User: I have a 70-residue minibinder designed against a HEAT repeat domain-containing protein from Chloroflexota.

Target: MRDPLEIWLQRLRDPDSATRRQAIRQIELIGDTRALGALASLFALDPDLEIRKLAQSVGKAIYQAAERRRANERLAAPPSDPRLKRS

Starting design: SLAEEVFEIIYNFIKRNIPGPIPPRTAKRYADWFLDFLSPDDEEEESEEEEARIRAMADRLEEKLLRLNQ

Structure prediction before any mutation:
Amino acid sequence: MRDPLEIWLQRLRDPDSATRRQAIRQIELIGDTRALGALASLFALDPDLEIRKLAQSVGKAIYQAAERRRANERLAAPPSDPRLKRS
Amino acid sequence: SLAEEVFEIIYNFIKRNIPGPIPPRTAKRYADWFLDFLSPDDEEEESEEEEARIRAMADRLEEKLLRLNQ
């Protein structure tokens, strides 16, 4: 079965702007940073201004959520003191 | 860093998926997008050093895209 992200990424190439918009919203729900290149390309290349604006805002939301998760992981899993030089 | 990982995600996507030379205007749009979405919302003010680092990464992305498929 195909990865749901790949399905929506393919639909970003659809000639119908409503279909591209739906795909961007589904990509937002998935929240995977692997989509950021496709979203950047929509911003840079899509002829529809509303699609370009949506790609920008969704890409920012995905990036910021990933940053928050990484920051939370550092706080939730405090490292042992890095005293590994001995053996 | 996440920003460096995303740089590579974007660059590799363009390299694999966008045919032909990248026009200068398009390369600037990619760089502007990268700079803008990495800039924090109001709740997270960036230091001047971090802001400069992000701008440098965006400039580097623009340069790499301009050389791509030349």

How does it sit on the target?

Reply: The structures and binding effects here are all computed, so treat them as a model's plausible guesses rather than measurements.

The binder lays two helices across a helical face of the target. On its first helix, L2 and V6 meet target Y63, E5 forms a salt bridge with target R70, and I9, I10 and F13 follow the target's surface from T33 to A40. On its second helix, R29 and Y30 lie by target A44, W33 covers a patch around target L39, A40 and F43, and F37 rests against target K60 and Y63. Beyond that, binder D41 pairs with target K60.

I compare each variant with the reference, meaning the best design so far.

User: How's binding affected by the binder swap W33->F?

Reply: Positively, the model predicts. Phenylalanine keeps the tryptophan's contacts with target L39, A40, F43 and Q56, giving up L36 and G59 in this model. A smaller ring with no polar atom may fit this mostly nonpolar patch more comfortably. This variant becomes the reference.

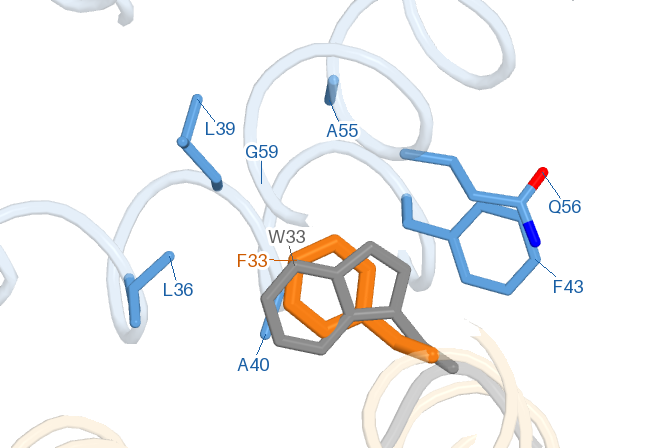
W33->F beside target L39, A40, F43 and Q56, with the old side chain in gray, the new one in orange and target residues in blue. Here and below, any dashes link polar atoms that lie close in one sampled model; the text counts only contacts that most of the models share.

User: Can I10->L be regarded as beneficial for engaging the target?

Reply: No, it is predicted to be inconsequential. Isoleucine touches target A40, while leucine leans toward target L36. One nonpolar contact replaces another, apparently an even trade, so I10 stays.

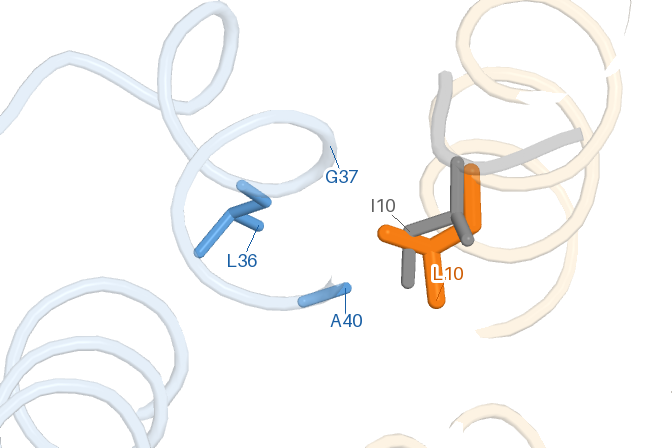
I10->L near target L36, G37 and A40.

User: Does the F13->Y variant weaken or strengthen the association?

Reply: It is expected to do neither. Both rings lie over target G37 and A38, whose small size leaves room for a flat side chain. The added hydroxyl finds no new partner, and the reference keeps F13.

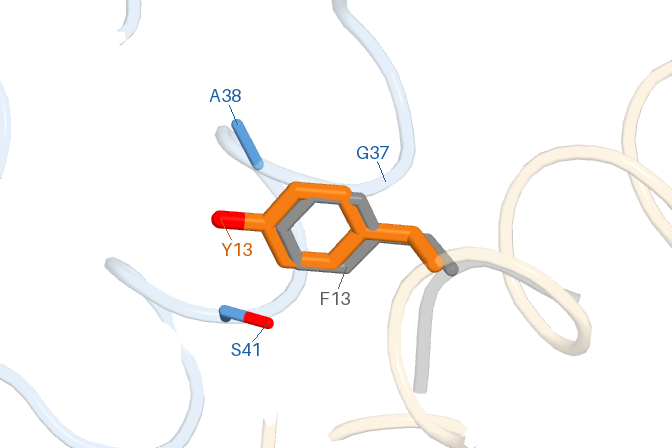
F13->Y by target G37, A38 and S41.

User: Does L38->V make this a better or a worse binder?

Reply: Neither; predicted binding stays comparable. The shorter valine still reaches target Y63, as leucine does, which suggests that either nonpolar side chain suffices. The swap is not kept.

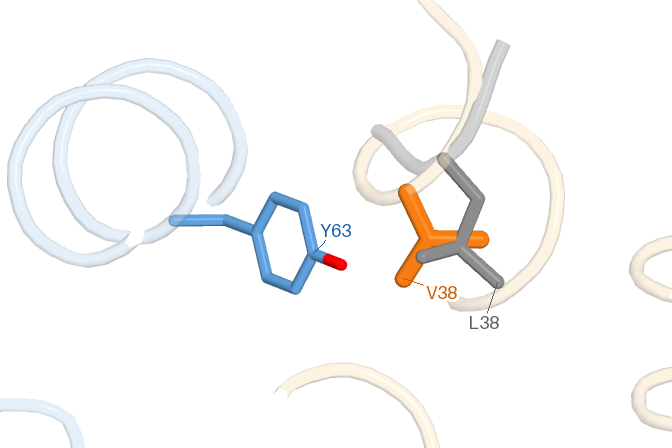
L38->V next to target Y63.

User: How's binding affected by D36->W/F37->Y?

Reply: Negatively, in the prediction. Like the aspartate, binder W36 touches target Q56, and it adds contact and a backbone hydrogen bond with target K60. Binder Y37 keeps target K60 and Y63, reaches G59 and L36, and hydrogen-bonds to the L36 backbone. Meanwhile, binder Y30 loses its hydrogen bond to target S41. The added bulk may disturb how the helix sits, but this pair alone cannot say which swap is responsible. Neither is kept.

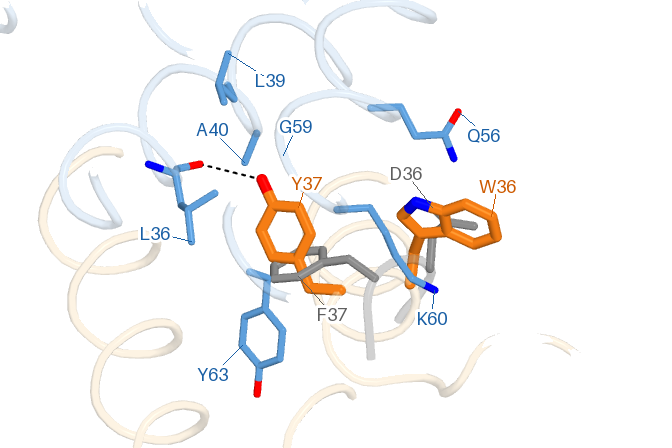
D36->W/F37->Y among target L36, Q56, G59, K60 and Y63.

User: Can F37->Y on its own be regarded as beneficial?

Reply: No, it is predicted to be detrimental, even without the tryptophan. Tyrosine again extends to target L36 and G59, this time with no hydrogen bond, and binder Y30 again loses its bond to target S41. I infer that the site has little room for a longer side chain. F37 stays.

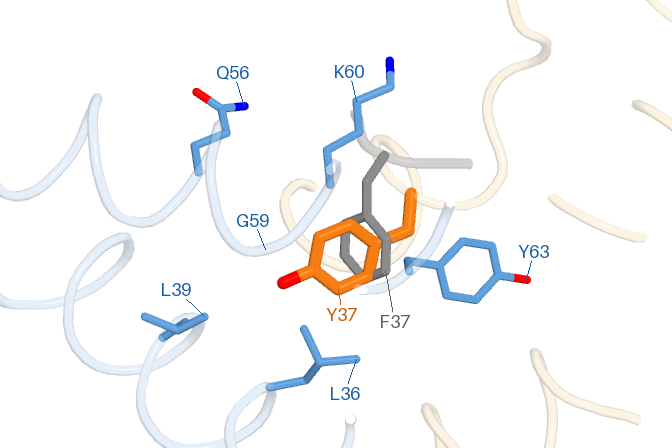
F37->Y near target L36, G59, K60 and Y63.

User: Does F13->Y/R29->K weaken or strengthen the association?

Reply: Neither, according to the model. Binder Y13 covers target G37 and A38 as before. Lysine at 29 retains target F43 and A44 but drops the arginine's hydrogen bond to the A44 backbone. It also moves clear of the similarly charged target R52, so lost bonding and eased repulsion may cancel. The reference is unchanged.

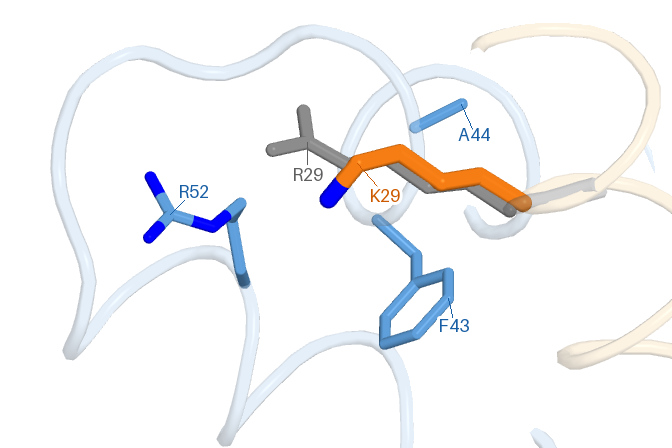
R29->K beside target F43, A44 and R52.

User: Would you assess I9->T as giving a better or a worse binder?

Reply: Neither; it is computed to be comparable. Isoleucine touches target T33 and R34, whereas the smaller, more polar threonine keeps only R34. That loss has no evident cost in this background, and I9 stays.

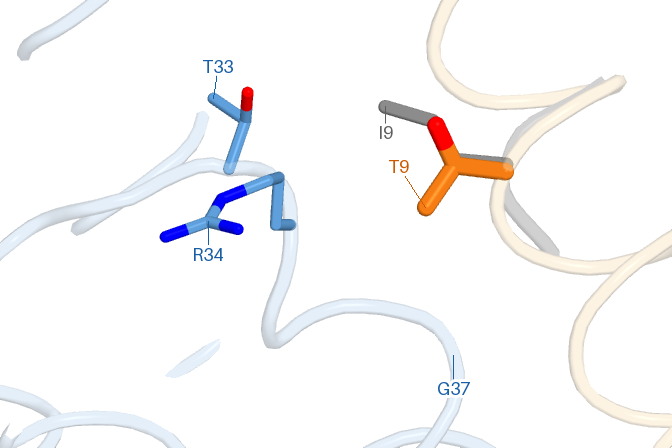
I9->T near target T33, R34 and G37.

User: How's binding affected by Y30->F/D36->N?

Reply: Positively, by the prediction. Binder F30 still lies against target A40, S41 and A44, though without the hydroxyl that bonded to S41. Binder N36 keeps the contact with target Q56 while shedding a negative charge. A purely nonpolar ring may suit the alanines, or a neutral amide may suit the glutamine, but the credit cannot be divided. Both swaps join F33 in the new reference.

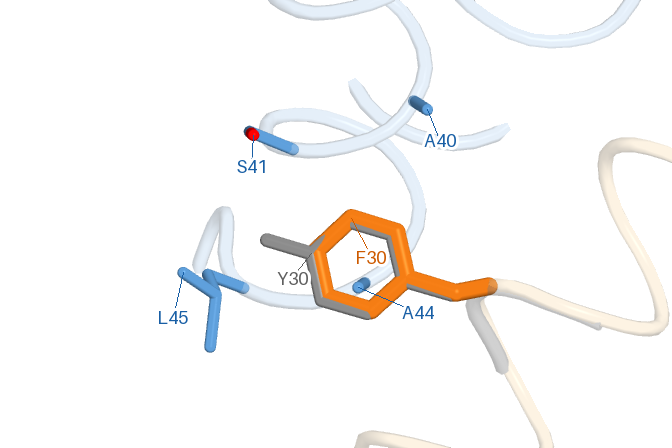
Y30->F by target A40, S41, A44 and L45.

User: Can F13->E be regarded as beneficial for engagement?

Reply: No, it is predicted to be strongly detrimental. Glutamate occupies the ring's place over target G37 and A38, which offer no charge to complement it. Putting a carboxylate there probably costs hydration and sacrifices the ring's flat, nonpolar cover. Binder T26 also loses touch with target L45. F13 is retained.

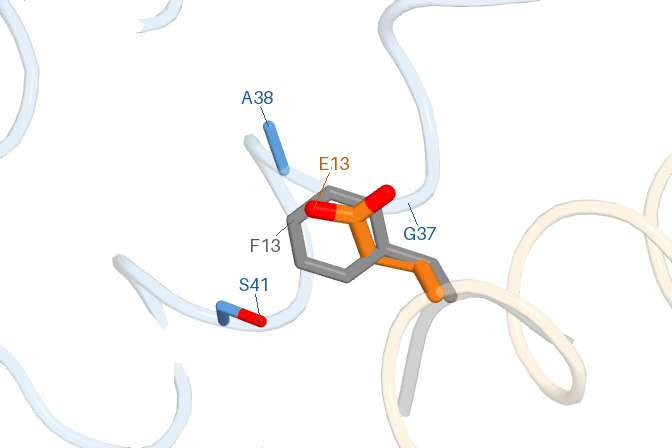
F13->E near target G37, A38 and S41.

User: Does L2->F/F33->P weaken or strengthen the association?

Reply: It greatly weakens the modelled association. Binder F2 keeps the leucine's contacts with target Y63, A66, E67 and R70 and adds T33. Proline at 33 holds target A40 and F43 but loses L39, Q56 and G59, and binder L37's neighbourhood is where the rest of the shift shows: the F37 ring leaves target Y63 for L36 and L39. Proline is the likelier culprit, being small and disruptive within a helix, although the pair does not isolate it. Both swaps are dropped.

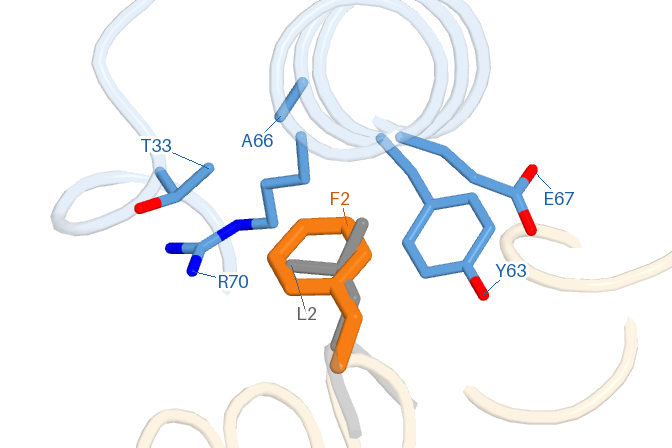
L2->F among target T33, Y63, A66, E67 and R70.

User: Does L2->I/F13->K turn this into a better or a worse binder?

Reply: A worse binder, the model suggests. Binder I2 meets the same target residues as leucine, and K13 still lies over target G37 and A38. Given the glutamate result, I suspect that either charge is unwelcome at 13, but isoleucine could share the blame. The reference stands.

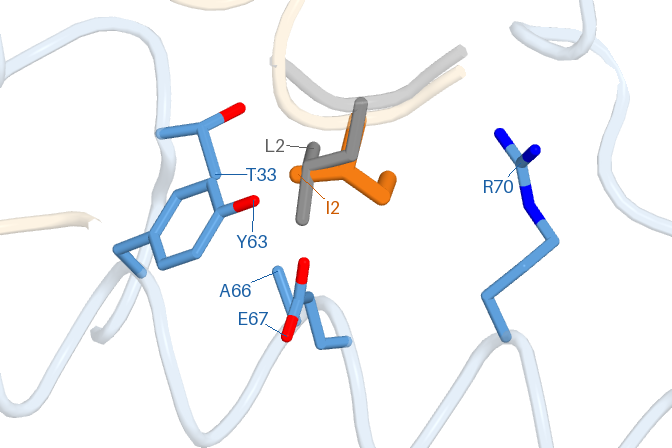
L2->I beside target Y63, A66, E67 and R70.

User: How's binding affected by N36->Y?

Reply: Very negatively, in the model. Tyrosine keeps the contact with target Q56 and adds target K60, including a backbone hydrogen bond, so the contacts do not explain the drop. The earlier variant with tryptophan here also fares worse, which is consistent with a preference for small polar side chains. N36 stays.

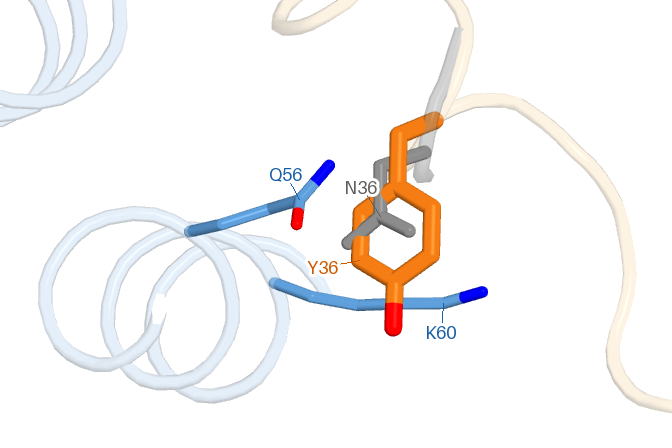
N36->Y next to target Q56 and K60.

User: Can F37->W be regarded as beneficial?

Reply: No, the predicted effect is severely detrimental. Tryptophan keeps target K60, reaches L36, L39 and G59, and hydrogen-bonds to the target's Q56 backbone. However, it abandons target Y63, and binder T26 loses target L45. As with tyrosine, a larger ring probably forces the helix to sit differently. The swap is rejected.

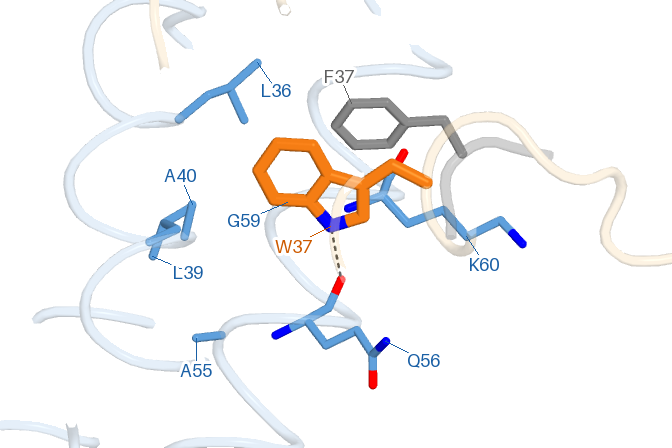
F37->W among target L36, L39, Q56, G59 and K60.

User: On the present reference, does I9->T weaken or strengthen the association?

Reply: It is predicted to weaken it. Threonine now only grazes target T33, R34 and G37, where isoleucine rests against T33 and R34. The same swap is neutral before F30 and N36 are in place, so its cost seems to depend on the background, perhaps through how much contact threonine retains. I9 stays.

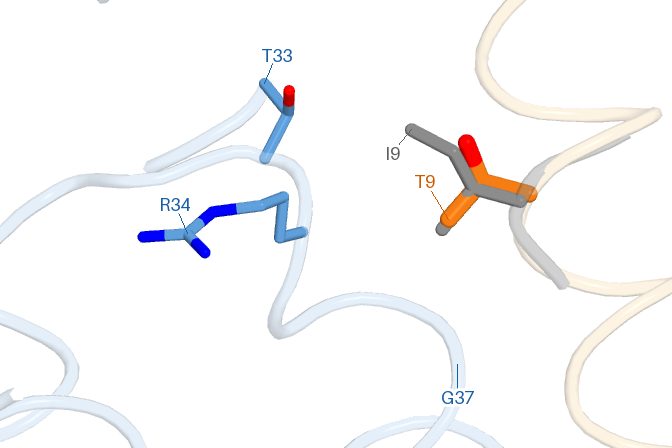
I9->T beside target T33, R34 and G37.

User: Is the F33->Y variant a better or a worse binder?

Reply: A worse one, as computed. Tyrosine preserves the contacts with target L39, A40, F43 and Q56 and loses G59. Its hydroxyl gains no hydrogen bond to the target, so the likely cost is an unpaired polar group in a nonpolar patch. F33 is retained.

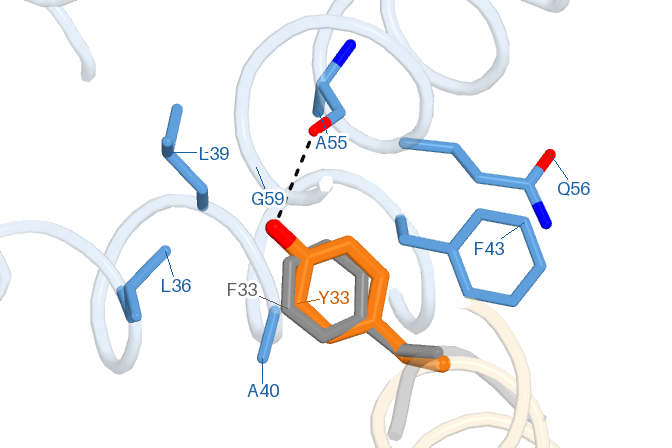
F33->Y near target L39, A40, F43, Q56 and G59.

User: How's binding affected by F37->L?

Reply: Positively, the prediction says. Leucine keeps target K60 and Y63 and adds G59. Nearby, binder N36 gains a backbone hydrogen bond and D41 a salt bridge, both with target K60, while binder L38 regains target Y63. Those neighbouring contacts also appear in poorer variants, so the better explanation may be leucine's compact fit where larger rings seem crowded. This variant becomes the reference.

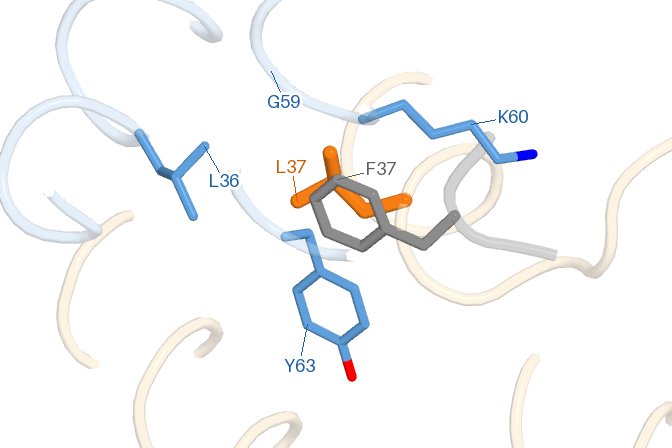
F37->L by target L36, G59, K60 and Y63.

User: Can F33->E be regarded as beneficial for engaging the target?

Reply: No, it is expected to be highly detrimental. Glutamate makes no lasting contact with the target, forfeiting the ring's hold on L39, A40, F43 and Q56. The binder shifts position, with its T26 leaving target L45 and its R29 losing target F43 and the bond to A44. The nonpolar patch presumably cannot accommodate a charge. F33 stays.

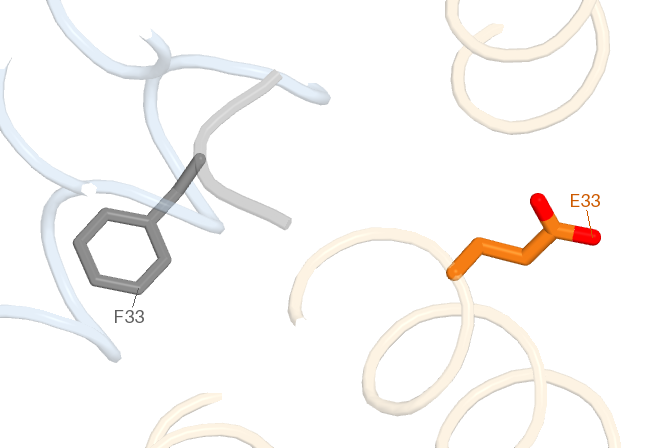
F33->E with the old binder overlaid on the new pose and no target residue near enough to draw.

User: Does I10->L/F13->Y weaken or strengthen the association?

Reply: It does neither in the model. Binder L10 keeps target L36 but lets go of A40, and Y13 covers target G37 and A38 just as phenylalanine does. The swaps appear neutral together, as they do separately, and neither is carried forward.

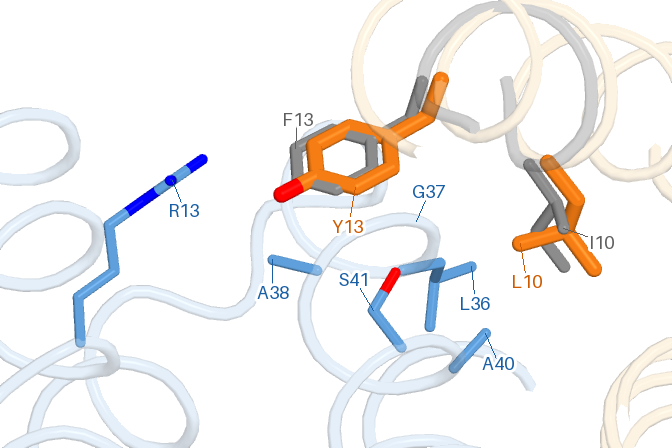
I10->L/F13->Y near target L36, G37, A38, A40 and S41.

User: Which design comes out best overall?

Reply: The one carrying Y30->F/W33->F/D36->N/F37->L, all on the binder's second helix. It is predicted to bind far better than the starting design, and the model is confident about its interface.

Final design: SLAEEVFEIIYNFIKRNIPGPIPPRTAKRFADFFLNLLSPDDEEEESEEEEARIRAMADRLEEKLLRLNQ

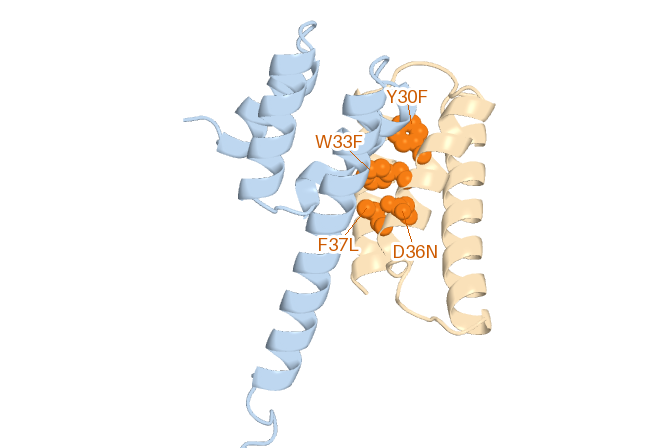
The whole final complex, with the target in pale blue, the binder in pale orange and the side chains that differ from the start as orange spheres.

User: What does this target want from a binder?

Reply: The predictions favor closely fitting nonpolar side chains at three binder positions. Position 33 does best with phenylalanine against target L39, A40 and F43, ahead of tryptophan, tyrosine and glutamate. Position 37 prefers leucine against target G59, K60 and Y63, and does poorly with tyrosine or tryptophan. Position 13 favors an aromatic ring, phenylalanine or tyrosine, over target G37 and A38.

Phenylalanine at 30 and asparagine at 36 are favored as a pair, and isoleucine is the safer choice at 9. Positions 10 and 38 tolerate the similar nonpolar residues tried. At the edges, the final model retains salt bridges from binder E5 to target R70 and from binder D41 to target K60, though no swap tests them.

The predictions argue against charge at 13 or 33, large rings at 36 or 37, and probably proline within the second helix. Extra contacts and hydrogen bonds are a poor guide here, since several variants gain them and are still predicted to bind worse.